User: The site on this DUF7455 domain-containing protein from Microbacterium mixes greasy side chains with polar and charged ones, so a binder must cover the former without stranding the latter away from water. How does a 78-residue minibinder manage that?

Target: MVPNADAPIEHVPSRLTSQDRCDACGAQAYIAATVNGSELLYCAHHGRRFAPRLRPLASRWTDETQRLGT

Starting binder: SNNGPMTPAEFLEFLNLVLRFNELVETPGSDRREMRRISREITRILRDAARLGVRPDDAENYEIMKRMALEILARFAQ

This is the structural model for those sequences.
Amino acid sequence: MVPNADAPIEHVPSRLTSQDRCDACGAQAYIAATVNGSELLYCAHHGRRFAPRLRPLASRWTDETQRLGT
Amino acid sequence: SNNGPMTPAEFLEFLNLVLRFNELVETPGSDRREMRRISREITRILRDAARLGVRPDDAENYEIMKRMALEILARFAQ
Repeated sequence: MVPNADAPIEHVPSRLTSQDRCDACGAQAYIAATVNGSELLYCAHHGRRFAPRLRPLASRWTDETQRLGT
Repeated sequence: SNNGPMTPAEFLEFLNLVLRFNELVETPGSDRREMRRISREITRILRDAARLGVRPDDAENYEIMKRMALEILARFAQ
């Protein structure tokens, strides 16, 4: 049996800033979806509500909602 | 578009309209005038796309969103 070892969490640079706004409501965006080369931006609420329908269509899905507690 | 296949921008508009409509239909007490307005816009977009087509790059995602839109429209019409 090999021992269990967790790799350290790598830091991922933030791709979204406070200037990035939710396409649905205008609040700060924390989720970005790339659909056919175009980018849609969503706040945590709309990103989570839309994810079941939208994420399968996206070629890239960026979720930075972990930043909401800071 | 009235004069050509659905553009990438029009596809994203359609996608956002369908997602917004689904949210309203699933939310009790939603404004039914707004729901009717969006349902008419989605219906117009579907009719235009049926006549004028969609770009090949959008075709698969369009068919997924079209199926969803038709299901939600049917529920709303009840």

Reply: We can compare each variant with the template, meaning the best design so far. All structures and binding effects here are computed, not measured.

User: Binder Leu15, in helix 1, rests against target Val35, Leu40 and Leu54. Is leucine 15 to glutamate predicted to bind more poorly, as my colleague thinks?

Reply: Yes, predicted binding falls, and no reliable pose emerges. Burying a charge among hydrophobic residues is probably costly.

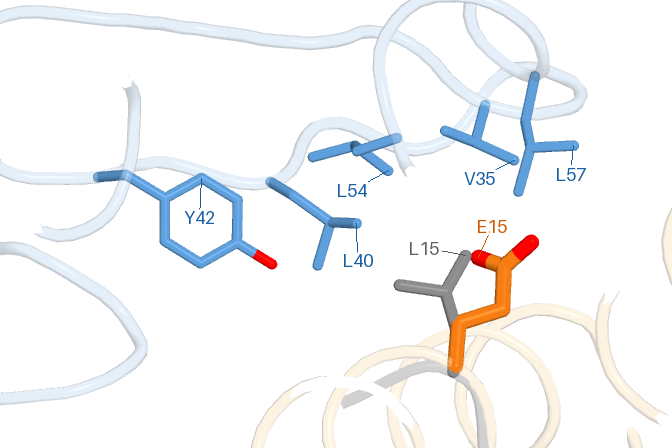
Leucine 15 to glutamate overlaid on the template pose, with the old side chain gray, the new orange, and target Val35, Leu40 and Leu54 blue. Each close-up shows one of several predicted models, with close polar atoms joined by dashes; the text goes by what most predictions agree on, which may be fewer bonds.

User: Binder Glu23 grazes target His45, His46, Arg49 and Phe50. Does glutamate 23 to tyrosine raise, lower or preserve predicted binding?

Reply: It lowers predicted binding and leaves the pose uncertain. A neutral ring may suit this basic patch less than an acid does.

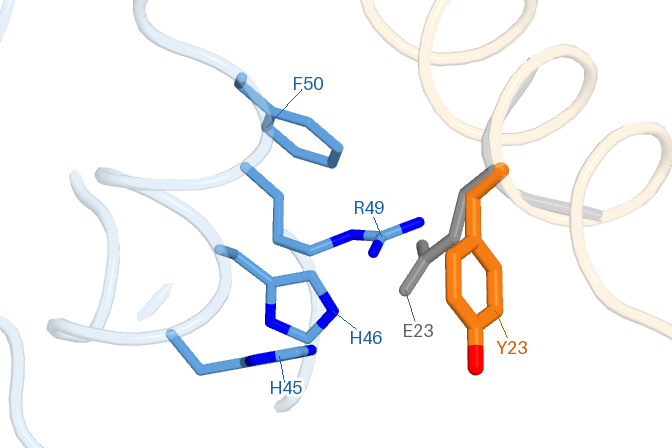
Glutamate 23 to tyrosine, overlaid near target His46, Arg49 and Phe50.

User: Binder Asn16 hydrogen-bonds to target Tyr42. Tell me if asparagine 16 to lysine compromises modelled binding.

Reply: It doesn't; modelled binding strengthens, and this becomes the template. Lys16 trades that bond for contact with target Leu40, probably through its long hydrocarbon stem, while binder Leu15 reaches target Leu57.

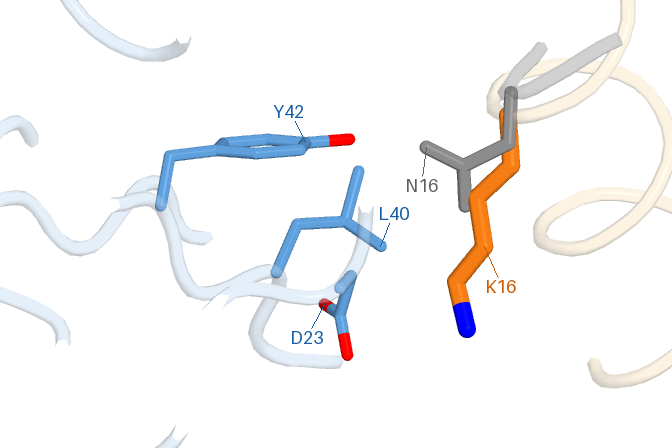
Asparagine 16 to lysine, with target Asp23, Leu40 and Tyr42.

User: In helix 3, binder Asn61 hydrogen-bonds to target Asn36 and touches Leu57. True or false: asparagine 61 to valine would favor predicted binding.

Reply: False; predicted binding drops sharply, with no dependable pose. Valine's side chain cannot hydrogen-bond, which likely removes an anchor.

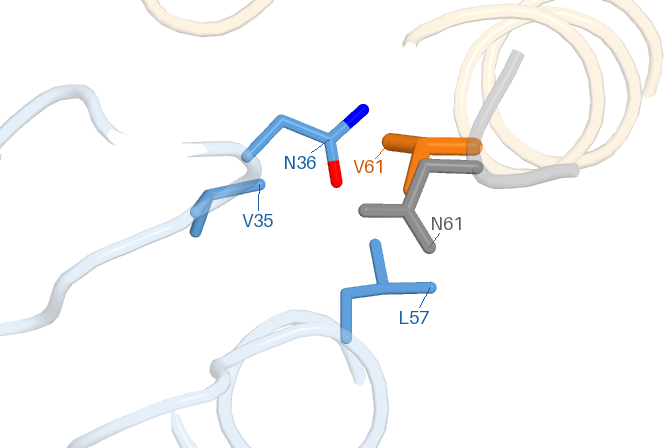
Asparagine 61 to valine, with target Val35, Asn36 and Leu57.

User: Binder Leu12 lies against Ser38 and Leu40 on a target strand. Is the leucine 12 to lysine variant a stronger binder in the predictions?

Reply: Yes, it is predicted to be far stronger and becomes the template. Lys12 keeps both contacts and hydrogen-bonds to the backbone of target Glu39, apparently outweighing lost packing between binder Met65 and target Leu57.

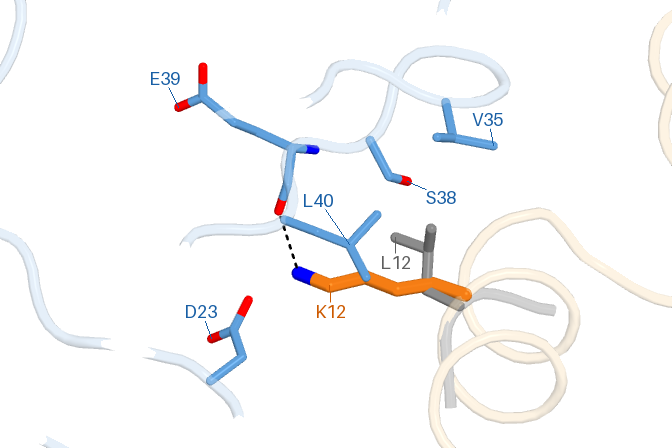
Leucine 12 to lysine, with target Ser38, Glu39 and Leu40.

User: Binder Glu23 now hydrogen-bonds to target His46, forms a salt bridge with Arg49 and touches Phe50. Does glutamate 23 to arginine weaken predicted binding?

Reply: Yes, predicted binding is much weaker, and the pose is unresolved. Reversing the charge probably turns attraction to target Arg49 into repulsion.

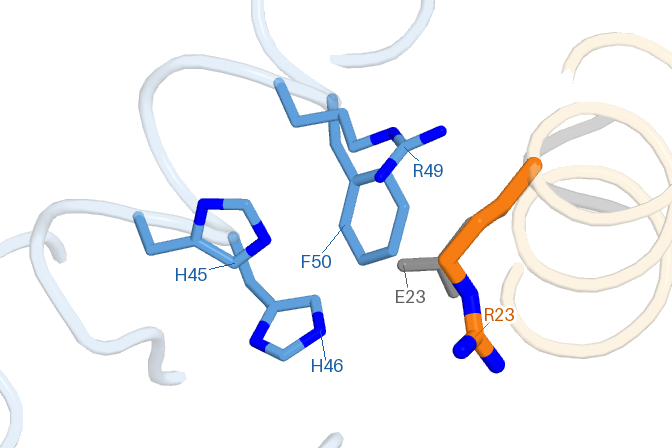
Glutamate 23 to arginine, overlaid near target His46, Arg49 and Phe50.

User: Binder Leu19 touches target Phe50 and Leu54, binder Thr27 hydrogen-bonds from a loop to target Arg49, and binder Glu71 pairs with target Arg53. My colleague expects poorer binding from leucine 19 to valine, threonine 27 to isoleucine and glutamate 71 to aspartate together. Do you agree?

Reply: Yes, computed binding is far poorer, without a trustworthy pose. Packing, a hydrogen bond and a salt bridge may all suffer, so no single mutation takes the blame.

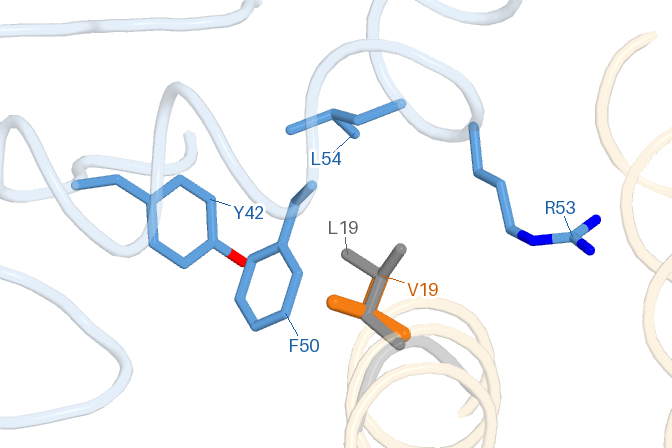
Leucine 19 to valine, overlaid near target Phe50, Arg53 and Leu54.

User: Consider leucine 19 to glycine alone, at that same contact with target Phe50 and Leu54. Does predicted binding rise, fall or hold?

Reply: Predicted binding falls steeply, and the binder's placement is uncertain. Glycine removes the hydrophobic side chain and may also loosen helix 1.

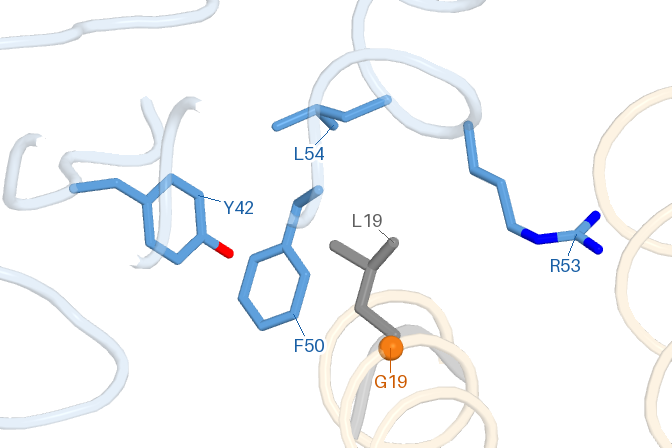
Leucine 19 to glycine, overlaid near target Phe50 and Leu54.

User: Binder Met68, in helix 3, leans on target Arg53. Tell me if methionine 68 to leucine compromises modelled binding.

Reply: Yes, modelled binding suffers badly. Leu68 still touches target Arg53, but binder Asn22 loses its hydrogen bond and packing there, and binder Leu15 leaves target Leu57. Leucine's shape may shift the wider interface.

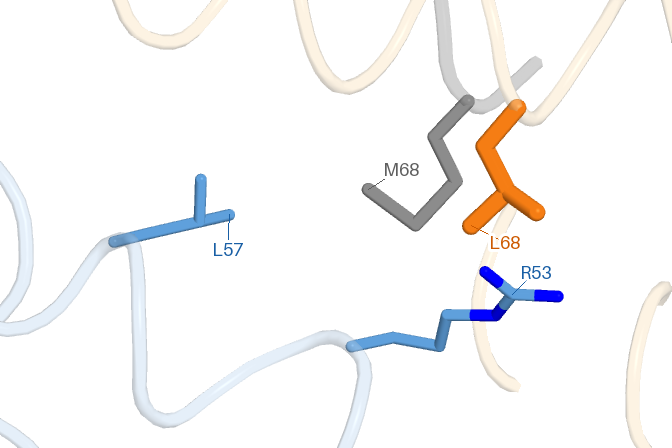
Methionine 68 to leucine, with target Arg53 and Leu57.

User: Binder Phe11 covers target Val35 and Asn36. True or false: phenylalanine 11 to isoleucine would favor predicted binding.

Reply: False; predicted binding is strongly disfavored, with no clear pose. A smaller, branched side chain probably cannot replace the ring's broad face.

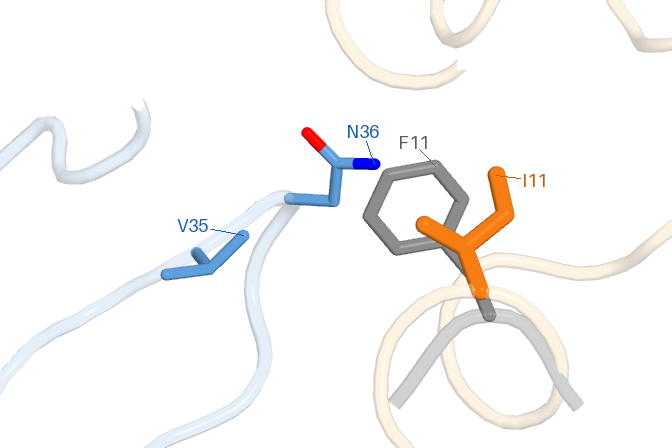
Phenylalanine 11 to isoleucine, overlaid near target Val35 and Asn36.

User: Back to binder Glu23, which engages target His46, Arg49 and Phe50. Is the glutamate 23 to glutamine variant expected to bind more strongly?

Reply: No, it is expected to bind far more weakly, and its pose is doubtful. Glutamine has similar size but no charge, suggesting that the salt bridge matters.

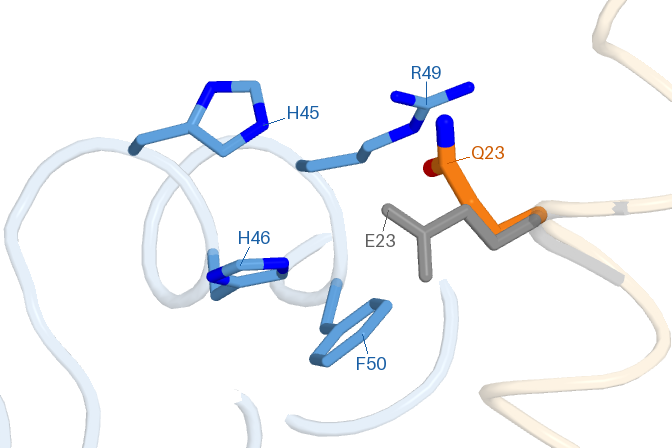
Glutamate 23 to glutamine, overlaid near target His46, Arg49 and Phe50.

User: Does phenylalanine 11 to histidine, swapping the binder's ring over target Val35 and Asn36, weaken predicted binding?

Reply: Yes, predicted binding weakens greatly, without a reliable pose. Histidine is smaller and more polar, so this position seems to need a large hydrophobic ring.

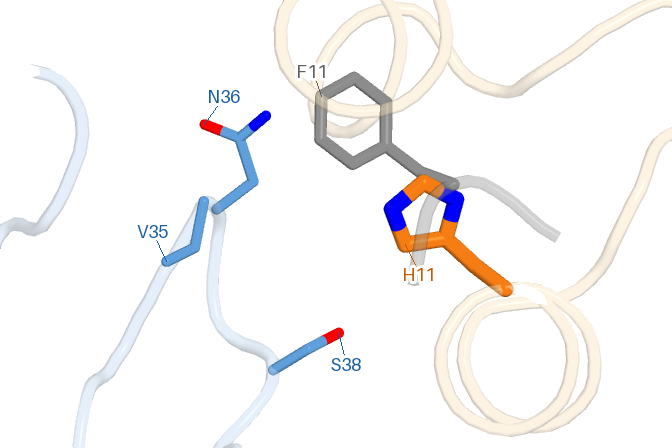
Phenylalanine 11 to histidine, with target Val35, Asn36 and Ser38.

User: Binder Lys12, Leu15 and Lys16 all touch target Leu40, and Lys12 bonds to the target backbone. Does combining lysine 12 to tryptophan, leucine 15 to isoleucine and lysine 16 to valine worsen predicted binding, as my colleague suspects?

Reply: Yes, predicted binding is far worse, and no pose is convincing. Losing the backbone bond may contribute, but the three effects cannot be separated.

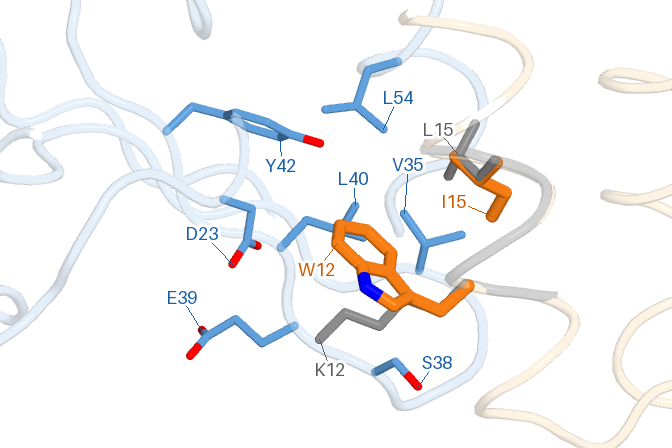
Lysine 12 to tryptophan and leucine 15 to isoleucine, overlaid near target Val35, Glu39 and Leu40.

User: Binder Ile72 touches target Arg53, binder Arg75 puts a like charge beside it, and binder Lys12 holds the target strand. What do lysine 12 to tryptophan, isoleucine 72 to aspartate and arginine 75 to aspartate together do to predicted binding?

Reply: They lower predicted binding sharply, leaving the pose unsettled. Any attraction between the new acids and target Arg53 apparently cannot offset the losses, though no individual cause is isolated.

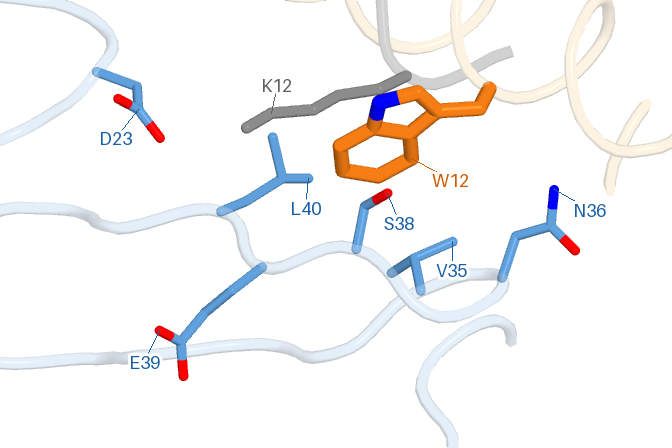
Lysine 12 to tryptophan, with target Ser38, Glu39 and Leu40.

User: Binder Asp58 touches and hydrogen-bonds to Asn36 in a target loop. Tell me if aspartate 58 to isoleucine compromises computed binding.

Reply: It doesn't; computed binding improves, giving a new template. Ile58 lies against target Asn36 without the bond, while binder Phe11 and Lys12 lose contact with target Asn36 and Ser38, respectively. The contacts don't explain the gain, though isoleucine may be easier to bury than an acid.

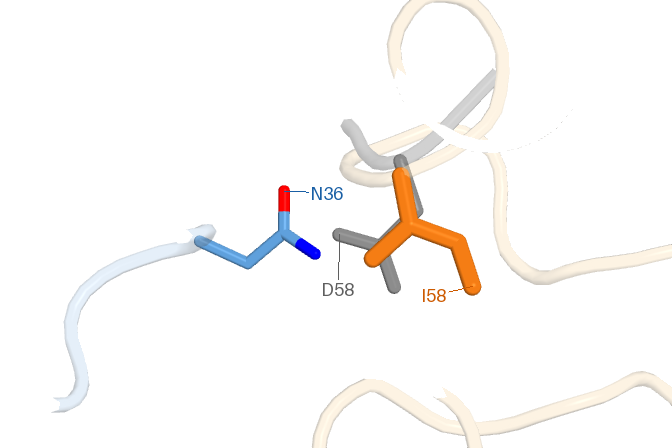
Aspartate 58 to isoleucine, with target Asn36.

User: Binder Met65 only brushes target Leu57. True or false: methionine 65 to valine would favor predicted binding.

Reply: False; predicted binding is about the same, so the template stays. Val65 settles against target Leu57, but binder Asn22 and Ile72 lose interactions with target Arg53, perhaps cancelling the gains.

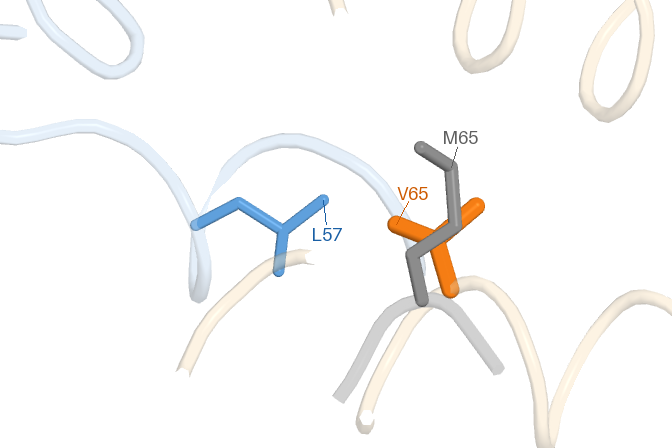
Methionine 65 to valine, with target Leu57.

User: Binder Leu15 touches target Val35, Leu40, Leu54 and Leu57, binder Asn22 hydrogen-bonds to target Arg53, and binder Met65 skims target Leu57. Is a variant with leucine 15 to isoleucine, asparagine 22 to alanine and methionine 65 to valine predicted to be stronger?

Reply: Yes, it is predicted to be stronger, and all three mutations enter the template. Ile15 keeps only target Val35, Ala22 scarcely reaches target Arg53, and Val65 meets target Leu57. Target Arg53 gains binder Leu19 but loses binder Glu71 and Ile72, while binder Phe11 shifts from target Val35 to Asn36. The interface may be reseating, and no one mutation earns the credit.

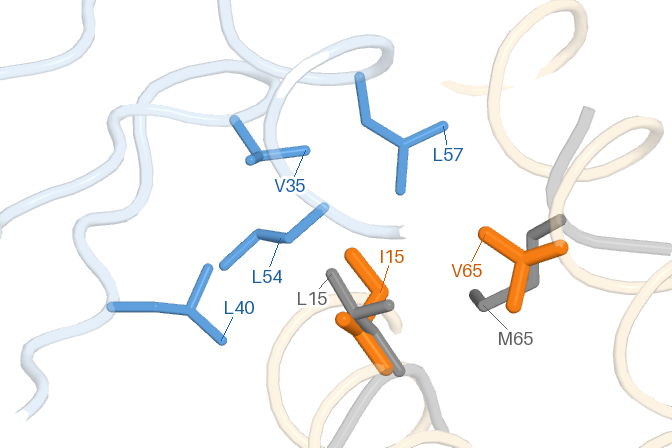
Leucine 15 to isoleucine and methionine 65 to valine, with target Val35 and Leu57.

User: Binder Lys12 bonds to target Glu39, binder Glu26 forms a salt bridge with target Arg53, and the backbone of binder Asp57 bonds to target Asn36. Do lysine 12 to threonine, glutamate 26 to asparagine and aspartate 57 to proline together weaken modelled binding?

Reply: Yes, modelled binding is weaker. Thr12 bonds to target Ser38 instead, Asn26 hardly meets target Arg53, and Pro57 keeps its backbone bond. The combined losses may outweigh a new salt bridge between binder Lys16 and target Asp23.

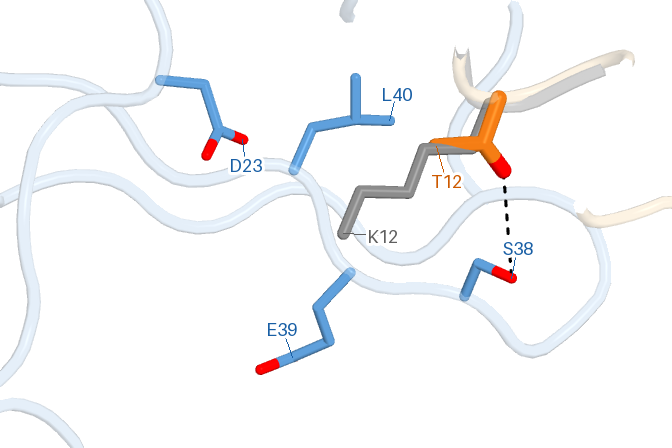
Lysine 12 to threonine, with target Ser38, Glu39 and Leu40.

User: Binder Met68 still rests on target Arg53. My colleague expects methionine 68 to valine to bind more poorly. What is your opinion?

Reply: Predicted binding is comparable, and the template keeps methionine. Val68 makes little contact with target Arg53, so this packing seems dispensable here. The earlier leucine penalty may reflect its shape or that different template.

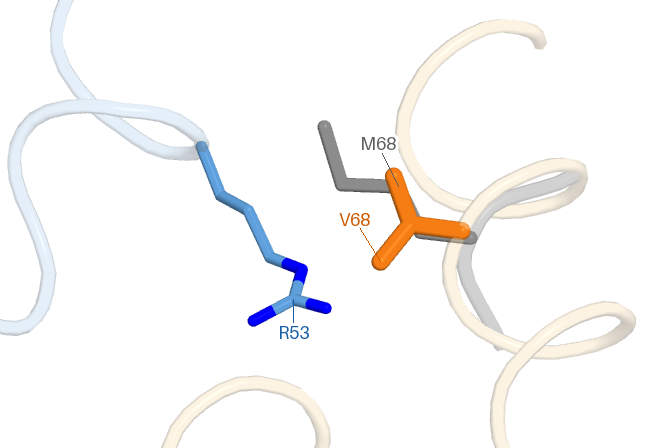
Methionine 68 to valine, with target Arg53.

User: Which design comes out best?

Reply: The best carries leucine 12 to lysine, leucine 15 to isoleucine, asparagine 16 to lysine, asparagine 22 to alanine, aspartate 58 to isoleucine and methionine 65 to valine. Its interface is confidently modelled, and its predicted binding far exceeds that of the start.

Final binder: SNNGPMTPAEFKEFIKLVLRFAELVETPGSDRREMRRISREITRILRDAARLGVRPDIAENYEIVKRMALEILARFAQ

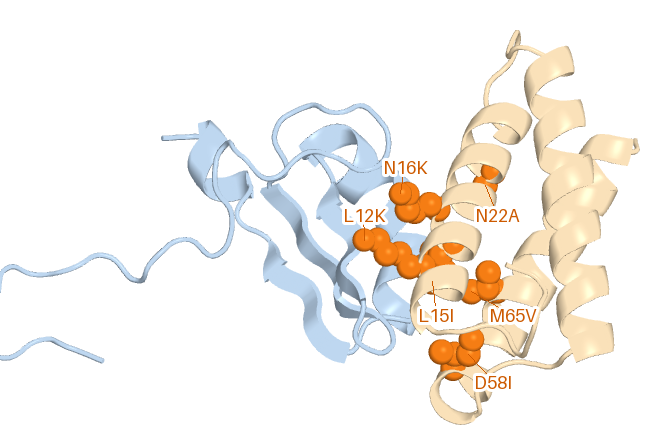
The final complex, with the target pale blue, the binder pale orange and side chains differing from the start as orange spheres.

User: What does this target want from a binder?

Reply: Along binder helix 1, the predictions favor a large hydrophobic ring at 11, aliphatic side chains at 15 and 19, and lysines at 12 and 16 lying across target Leu40, with Lys12 reaching the target backbone. They favor an acid at 23 facing target His46 and Arg49. Binder Glu26 and Thr27 add polar contacts with the target's arginines, though neither is tested alone.

On helix 3, they favor a hydrogen-bonding asparagine at 61 and isoleucine at 58 beside target Asn36, with binder Ile64 and Val65 covering target Leu57. They disfavor an acid at binder position 15, glycine at 19, leucine at 68, and giving up Phe11, Asn61 or the negative charge at 23.